Scientist: The target is a bacterial integrase, with this sequence: MKLNARQVETAKPKDKAYKLADGGGLYLLVNTNGSRYWRLKYRFAGKEKLLALGVYPDVSLAVAVNDG

The starting design is an 89-residue minibinder: DPEVEGGSVDIEPGAKYGTLIITFKSGKVVERRMSRSLAEDLREILRLIETDKKEAKKKFINWYVRVKDMPLDSASMAFIPFIADRLNQ

Folding the sequences together gives this model.
């Protein structure tokens, strides 16, 4: 499943922080104050780790073009 | 799973494709072709990791959303966590 720009832009805060998954470990964290952060869950050297990718909209999705 | 030592991207002038070259700690070398646009973006990510991690992260997410849905072999799949962990330092 894949997030689009509208889903990200219109995500509203809730009583608790929640996640919108894009697949492959990539998700948008929506905090209770409305801040939105990109995170990647990945495995490295046998350990599960979490990479903070940046704050939306400083970091935004682009339309993917797959030609390979 | 095989442990990556490093990687680089080679793109010939005017080529439609670029080549990711993955070096494993065992000494094994694997080459993976990709579209020129994916190769160019990956090359720039690798350049930025050491000098501007904030910008590298911005480029990485846009690269990854194109790559994560592709059918990738195990070598290519191993390189993604390697990049992610370098960004996470």
């Amino acid at each position: 499943m894949k997030l689009n720009a509208r889903q990200v832009e219109t995500a509203k805060p809730k009583d608790k922080a929640y996640k919108l998954a894009d697949g492959g470990g990539l998700y948008l964290l929506v905090n209770t104050n409305g801040s939105r952060y990109w995170r990647l869950k990945y495995r490295f050297a046998g350990k599960e780790k979490l990479l903070a990718l940046g704050v939306y909209p400083d970091v935004s999705l682009a339309v993917a073009v797959n030609d390979g | 799973d095989p442990e990556v030592e490093g990687g680089s991207v080679d793109i010939e002038p005017g080529a439609k494709y670029g080549t990711l070259i993955i070096t494993f700690k065992s000494g094994k070398v694997v080459e993976r072709r990709m579209s020129r646009s994916l190769a160019e973006d990956l090359r720039e990510i690798l350049r930025l990791i050491e000098t501007d991690k904030k910008e590298a992260k911005k480029k990485f997410i846009n690269w990854y959303v194109r790559v994560k849905d592709m059918p990738l072999d195990s070598a290519s799949m191993a390189f993604i966590p390697f990049i992610a962990d370098r960004l996470n330092q």

Colleague: All structures and outcomes here are a model's predictions, plausible but not checked by experiment.

Scientist: The first trial makes F60M, K68L and D69E in the binder. What happens?

Colleague: It ranks worse than the start. Binder K68 forms a salt bridge and a backbone hydrogen bond with target D22, and leucine can make neither. M60 keeps target L53 but loses L40. A new salt bridge from E69 to target K2 apparently cannot make up for these losses.

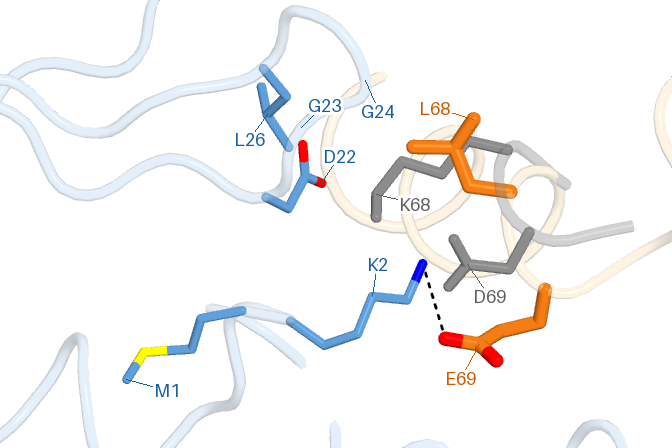
K68L and D69E near target K2, D22 and G23, with old side chains gray, new ones orange and target residues blue. Here and below, any dashes link polar atoms that lie close in one sampled model; a bond that most other predictions lack is treated as absent in the text.

Scientist: What about P2N, D85I and N88E?

Colleague: That variant underperforms in silico. In the binder's third helix, I85 gives up aspartate's hydrogen bond to target Y42 and salt bridge to K49. E88 still bonds to Y42 but loses the backbone of target L50. Binder position 2 makes no lasting contact, so the thinner polar network is the likelier cause.

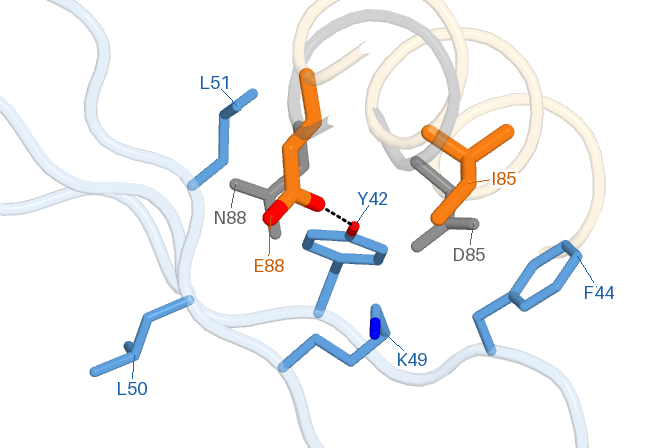
N88E and D85I beside target Y42, F44, K49 and L50.

Scientist: And S37Y with N62Q?

Colleague: The ranking is essentially unchanged, so the start remains the current lead. Binder position 37 stays off the target. Q62 loses asparagine's hydrogen bond to the backbone of target A62 and only grazes S60, which suggests that bond is dispensable here.

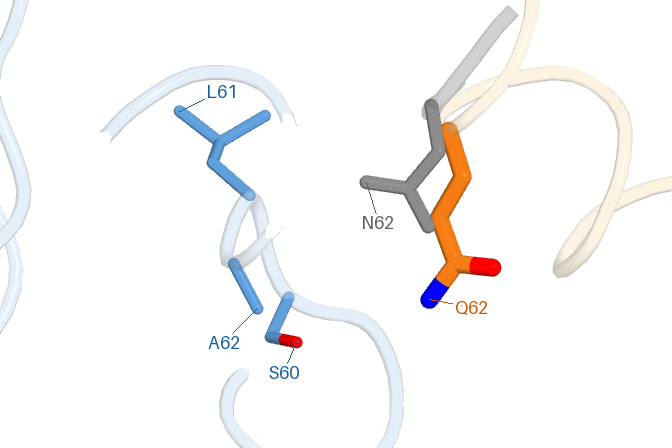
N62Q near target S60, L61 and A62.

Scientist: How do S35P, V65I and P81H fare?

Colleague: The result is expected to be a weaker binder, though the contacts don't show why. I65 settles against target L26 and L61, while H81 meets Y42 and hydrogen-bonds to the R43 backbone. Proline may strain the binder strand at position 35, but that is an inference.

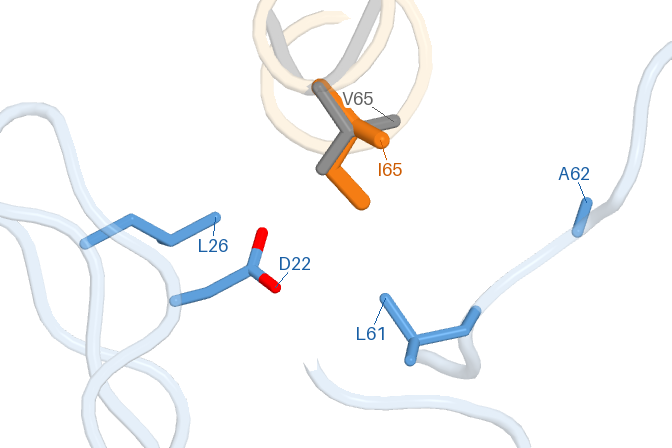
V65I beside target D22, L26 and L61.

Scientist: What do K57Y and P81D do?

Colleague: They rank far worse, and no reliable bound arrangement emerges. Tyrosine replaces a binder lysine that hydrogen-bonds to the backbone of target A52 and rests on L53. Aspartate brings a charge near the target's aromatic Y42 and F44. Either could be responsible.

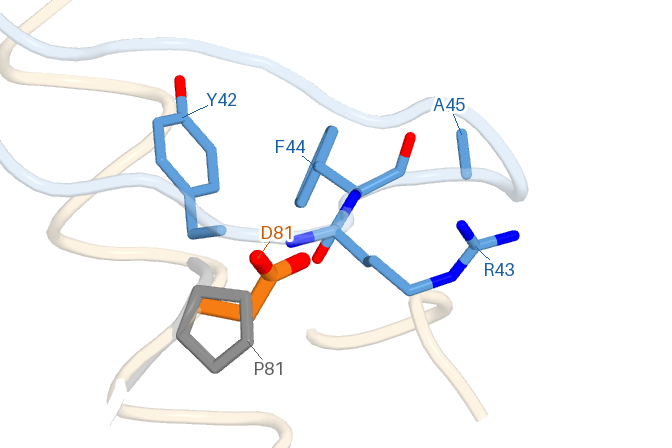
P81D near target Y42, R43 and F44, with the variant laid onto the earlier design's pose.

Scientist: Next is K58L with N62W.

Colleague: This pair underperforms in silico. In the binder's second helix, L58 keeps target V59 but loses the acidic D58, a more natural partner for lysine. W62 trades the backbone bond to target A62 for contact with V63. Greasier side chains seem to offer little along this loop.

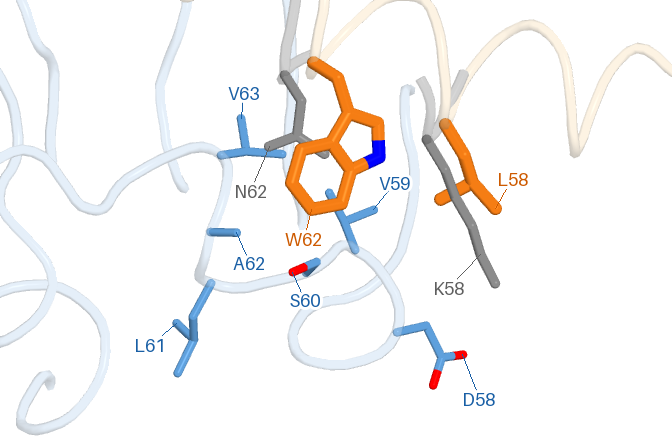
N62W and K58L along target D58, V59, A62 and V63.

Scientist: And S35K with D85F?

Colleague: It ranks about level with the current lead and isn't kept. F85 loses the polar links to target Y42 and K49, but it and binder F82 both lie against target F44, while K35 reaches target D67. These new contacts may offset the loss.

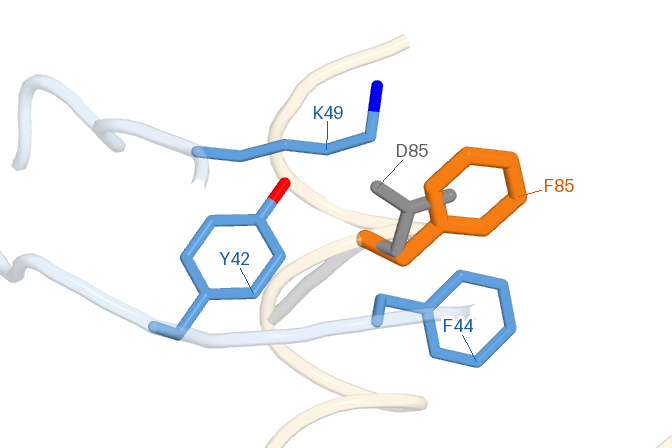
D85F beside target Y42, F44 and K49.

Scientist: What comes of I61F and R66A?

Colleague: This is expected to be a stronger binder, and it becomes the current lead. Binder I61 sits in a hydrophobic patch of target L26, W38, L53 and V59. Phenylalanine keeps those partners and also reaches target S60 and L61, plausibly filling the space better. A66 removes an arginine that hardly meets the target, though the edits aren't tested separately.

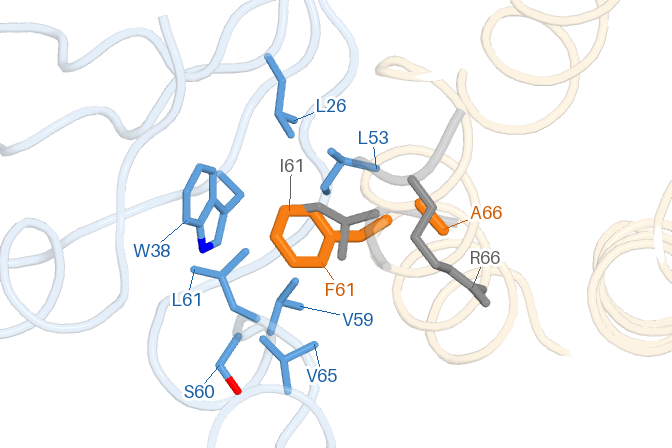
I61F and R66A with target L26, W38, L53, V59 and L61.

Scientist: How about D1S and P81L?

Colleague: The pair outperforms in silico, so both edits join the current lead. Binder P81 only brushes the target, whereas leucine packs against the rings of target Y42 and F44. That hydrophobic contact is the likelier explanation, since binder position 1 has no stable partner before or after.

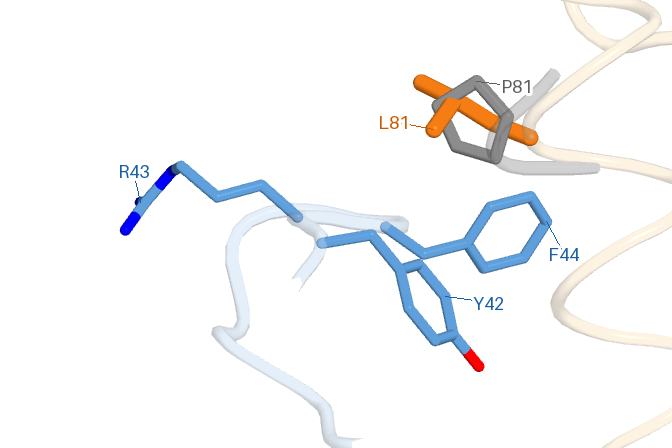
P81L beside target Y42, R43 and F44.

Scientist: Then N62F with A84G?

Colleague: It ranks far worse, with no dependable pose. In the current lead, N62 hydrogen-bonds to the backbone of target S60 and A62, which phenylalanine's ring cannot do. Glycine removes the methyl group resting on target Y42 and may loosen the binder's third helix. The blame can't be divided.

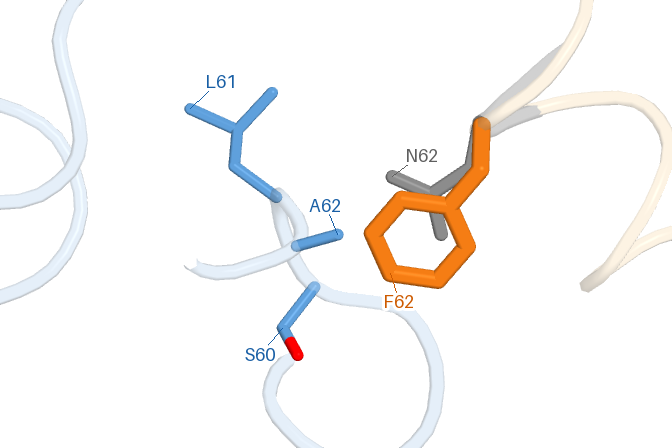
N62F near target S60, L61 and A62, with the variant laid onto the earlier design's pose.

Scientist: What happens with F61V, A84R and L87Y?

Colleague: A far weaker binder is expected, and the model cannot place it with confidence. Valine probably underfills the patch around target L26 and W38. Arginine puts a long, charged chain where alanine meets target Y42, and tyrosine enlarges the side chain against target L51.

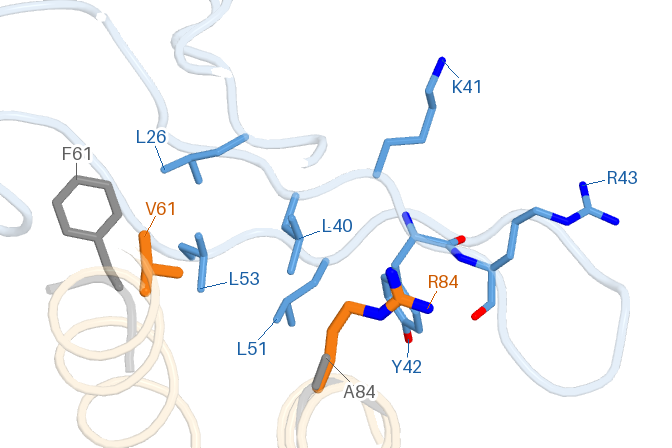
F61V and A84R near target L26, Y42 and L53, with the variant laid onto the earlier design's pose.

Scientist: And two glycines, N62G and D85G?

Colleague: They rank worse. G62 has no lasting target contact, G85 loses the bonds to target Y42 and K49, and binder L81 slips off target F44. Unlike F85, glycine offers no packing in exchange, and it may destabilize both helices.

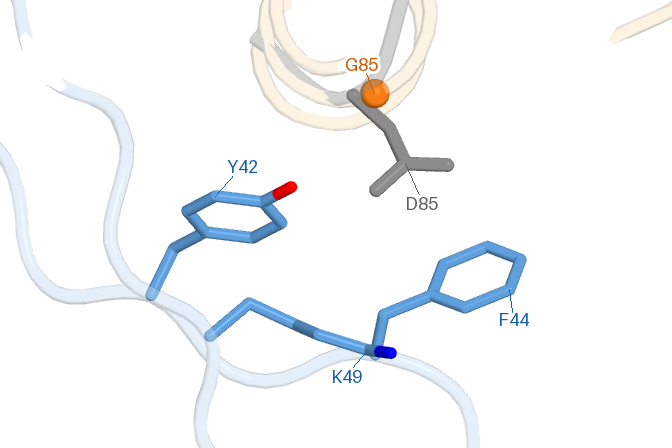
D85G beside target Y42, F44 and K49.

Scientist: What about F61R with D85S?

Colleague: That underperforms in silico by a wide margin. R61 keeps target W38 and L53 and forms a salt bridge with D58, but leaves target L26, V59, S60 and L61. Binder K57 also loses its backbone bond, and S85 retains only target F44. A charge seems a poor substitute for the ring in that hydrophobic patch, though serine may contribute too.

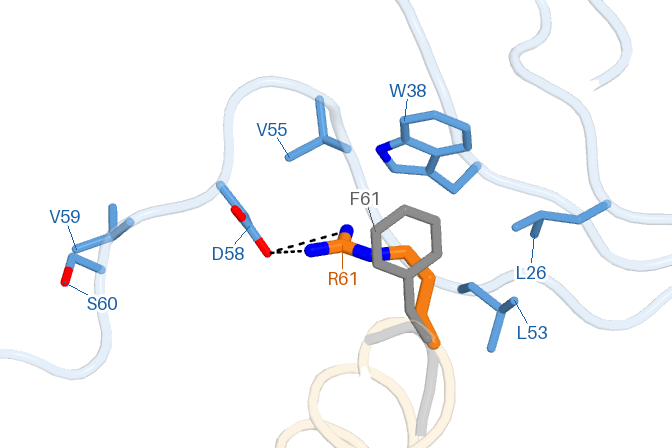
F61R among target L26, W38, L53, D58 and V59.

Scientist: How do V65E and N88F do?

Colleague: The variant ranks far worse and has no trustworthy pose. Glutamate replaces a valine touching target L61 and could repel the nearby target D22. Phenylalanine cannot reproduce binder N88's hydrogen bonds to target Y42 and the L50 backbone.

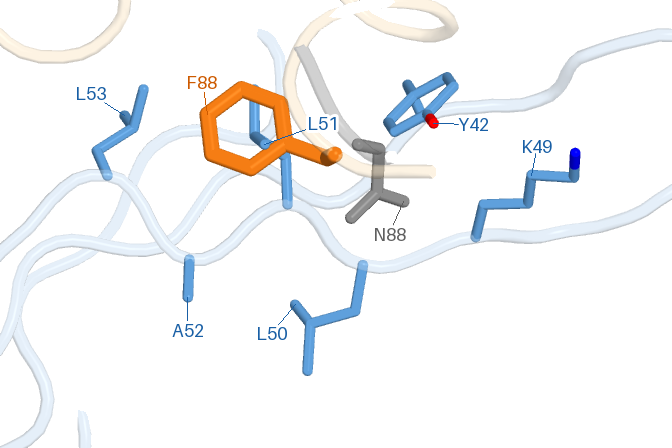
N88F near target Y42, L50 and L51, with the variant laid onto the earlier design's pose.

Scientist: And D10L, V65R and K68R?

Colleague: Together they outperform in silico and become the current lead. R65 keeps target L61 and adds packing on L26, a salt bridge to D22 and hydrogen bonds involving K2 and the L3 backbone. R68 preserves lysine's links to target D22 and adds a bond to the G23 backbone. Arginine's broad, hydrogen-bonding tip seems to suit this site, despite the like charge of target K2. Binder L10 stays off the target, and no edit is isolated.

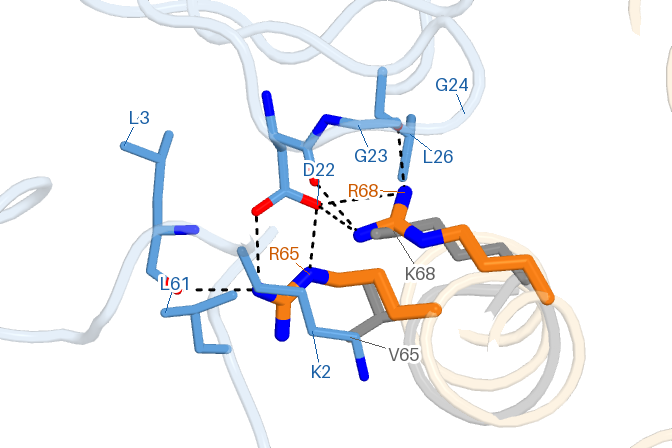
K68R and V65R around target K2, L3, D22, G23 and L26.

Scientist: What do K57F, Y64F and L81G give?

Colleague: This is expected to be a much weaker binder. F57 packs against target L51 and L53 but loses the A52 backbone bond. F64 keeps its packing, yet lacks the hydroxyl that bonds to the backbone of target G24. G81 scarcely reaches target Y42 and F44, and binder K54 and K58 lose their salt bridges to target D58. The losses probably add up.

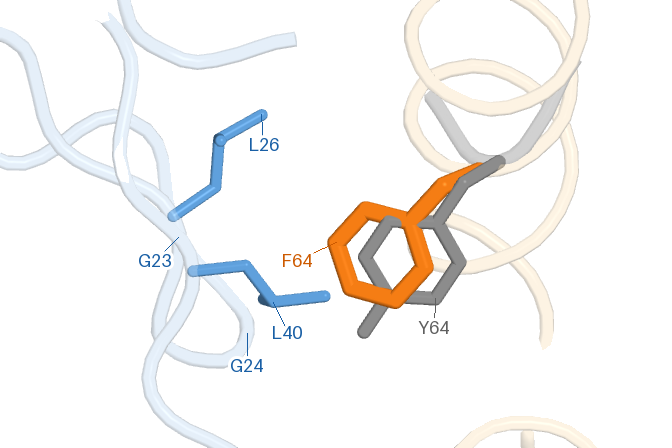
Y64F beside target G24, L26 and L40.

Scientist: Next, L38Y, L81N and A84F?

Colleague: It ranks worse, despite new contacts. F84 spreads across target L40, Y42 and K49 through L51, and binder Y38 touches target G68. N81 bonds to target K49 and keeps F44 but loses Y42. That loss, or crowding by F84, may matter, but the contacts don't settle it.

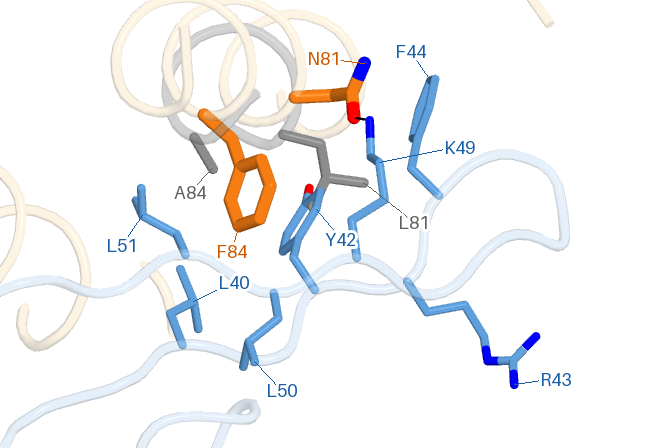
A84F and L81N near target L40, Y42, F44, K49 and L51.

Scientist: And R65H with L87M?

Colleague: The pair underperforms in silico. H65 hydrogen-bonds to target D22 and still touches L61, but loses the salt bridge and the reach to K2, L3 and L26. M87 lies against target L51 just as leucine does, so the shorter, mostly neutral histidine is the likelier cause.

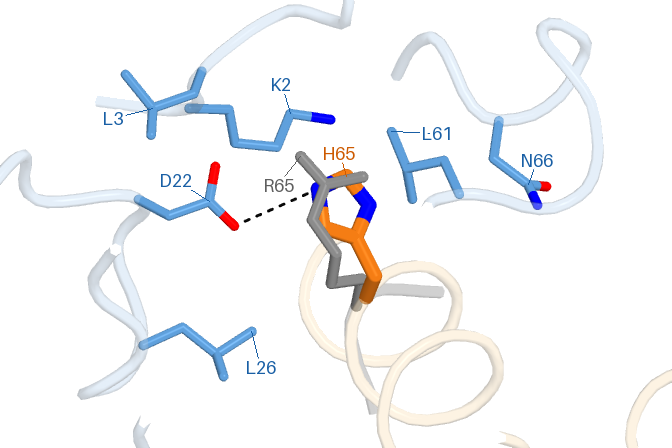
R65H near target K2, L3, D22, L26 and L61.

Scientist: Which design comes out best overall?

Colleague: The one carrying D1S, D10L, I61F, V65R, R66A, K68R and P81L. It ranks far better than the start, with a confidently predicted interface: SPEVEGGSVLIEPGAKYGTLIITFKSGKVVERRMSRSLAEDLREILRLIETDKKEAKKKFFNWYRAVRDMPLDSASMAFILFIADRLNQ

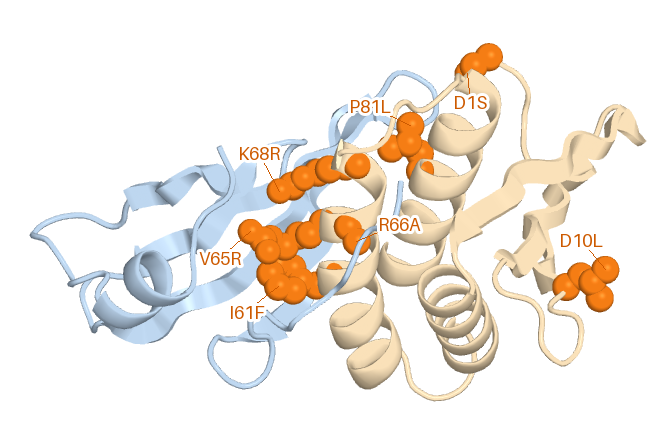
The final complex, with the target pale blue, the binder pale orange and side chains that differ from the start as orange spheres.

Scientist: So what does this target want from a binder?

Colleague: The predictions favor a hydrophobic center with polar partners around it. On the binder's second helix, that means phenylalanine at 61 against target L26, W38, L53 and V59, with F60 and Y64 covering target L40. Arginines at 65 and 68 engage target D22 and nearby backbone, while D69 pairs with target K2. Binder K54 and K58 meet target D58, and K57, N62 and Y64 hydrogen-bond to target backbone, though glutamine appears tolerable at 62.

On the third helix, they favor leucine at 81 and a small alanine at 84 by target Y42, with L87 on target L51. Binder D85 and N88 supply polar links to target Y42, K49 and L50, although phenylalanine at 85 holds level in one pairing.

Since the edits come in groups, the cautions are inferences. The predictions argue against a small or charged residue at binder position 61, an acid at 65 or 81, and glycine in the contacting helices. They also discourage replacing the hydrogen-bonding side chains at 57, 62, 68 and 88 with hydrophobic or aromatic ones.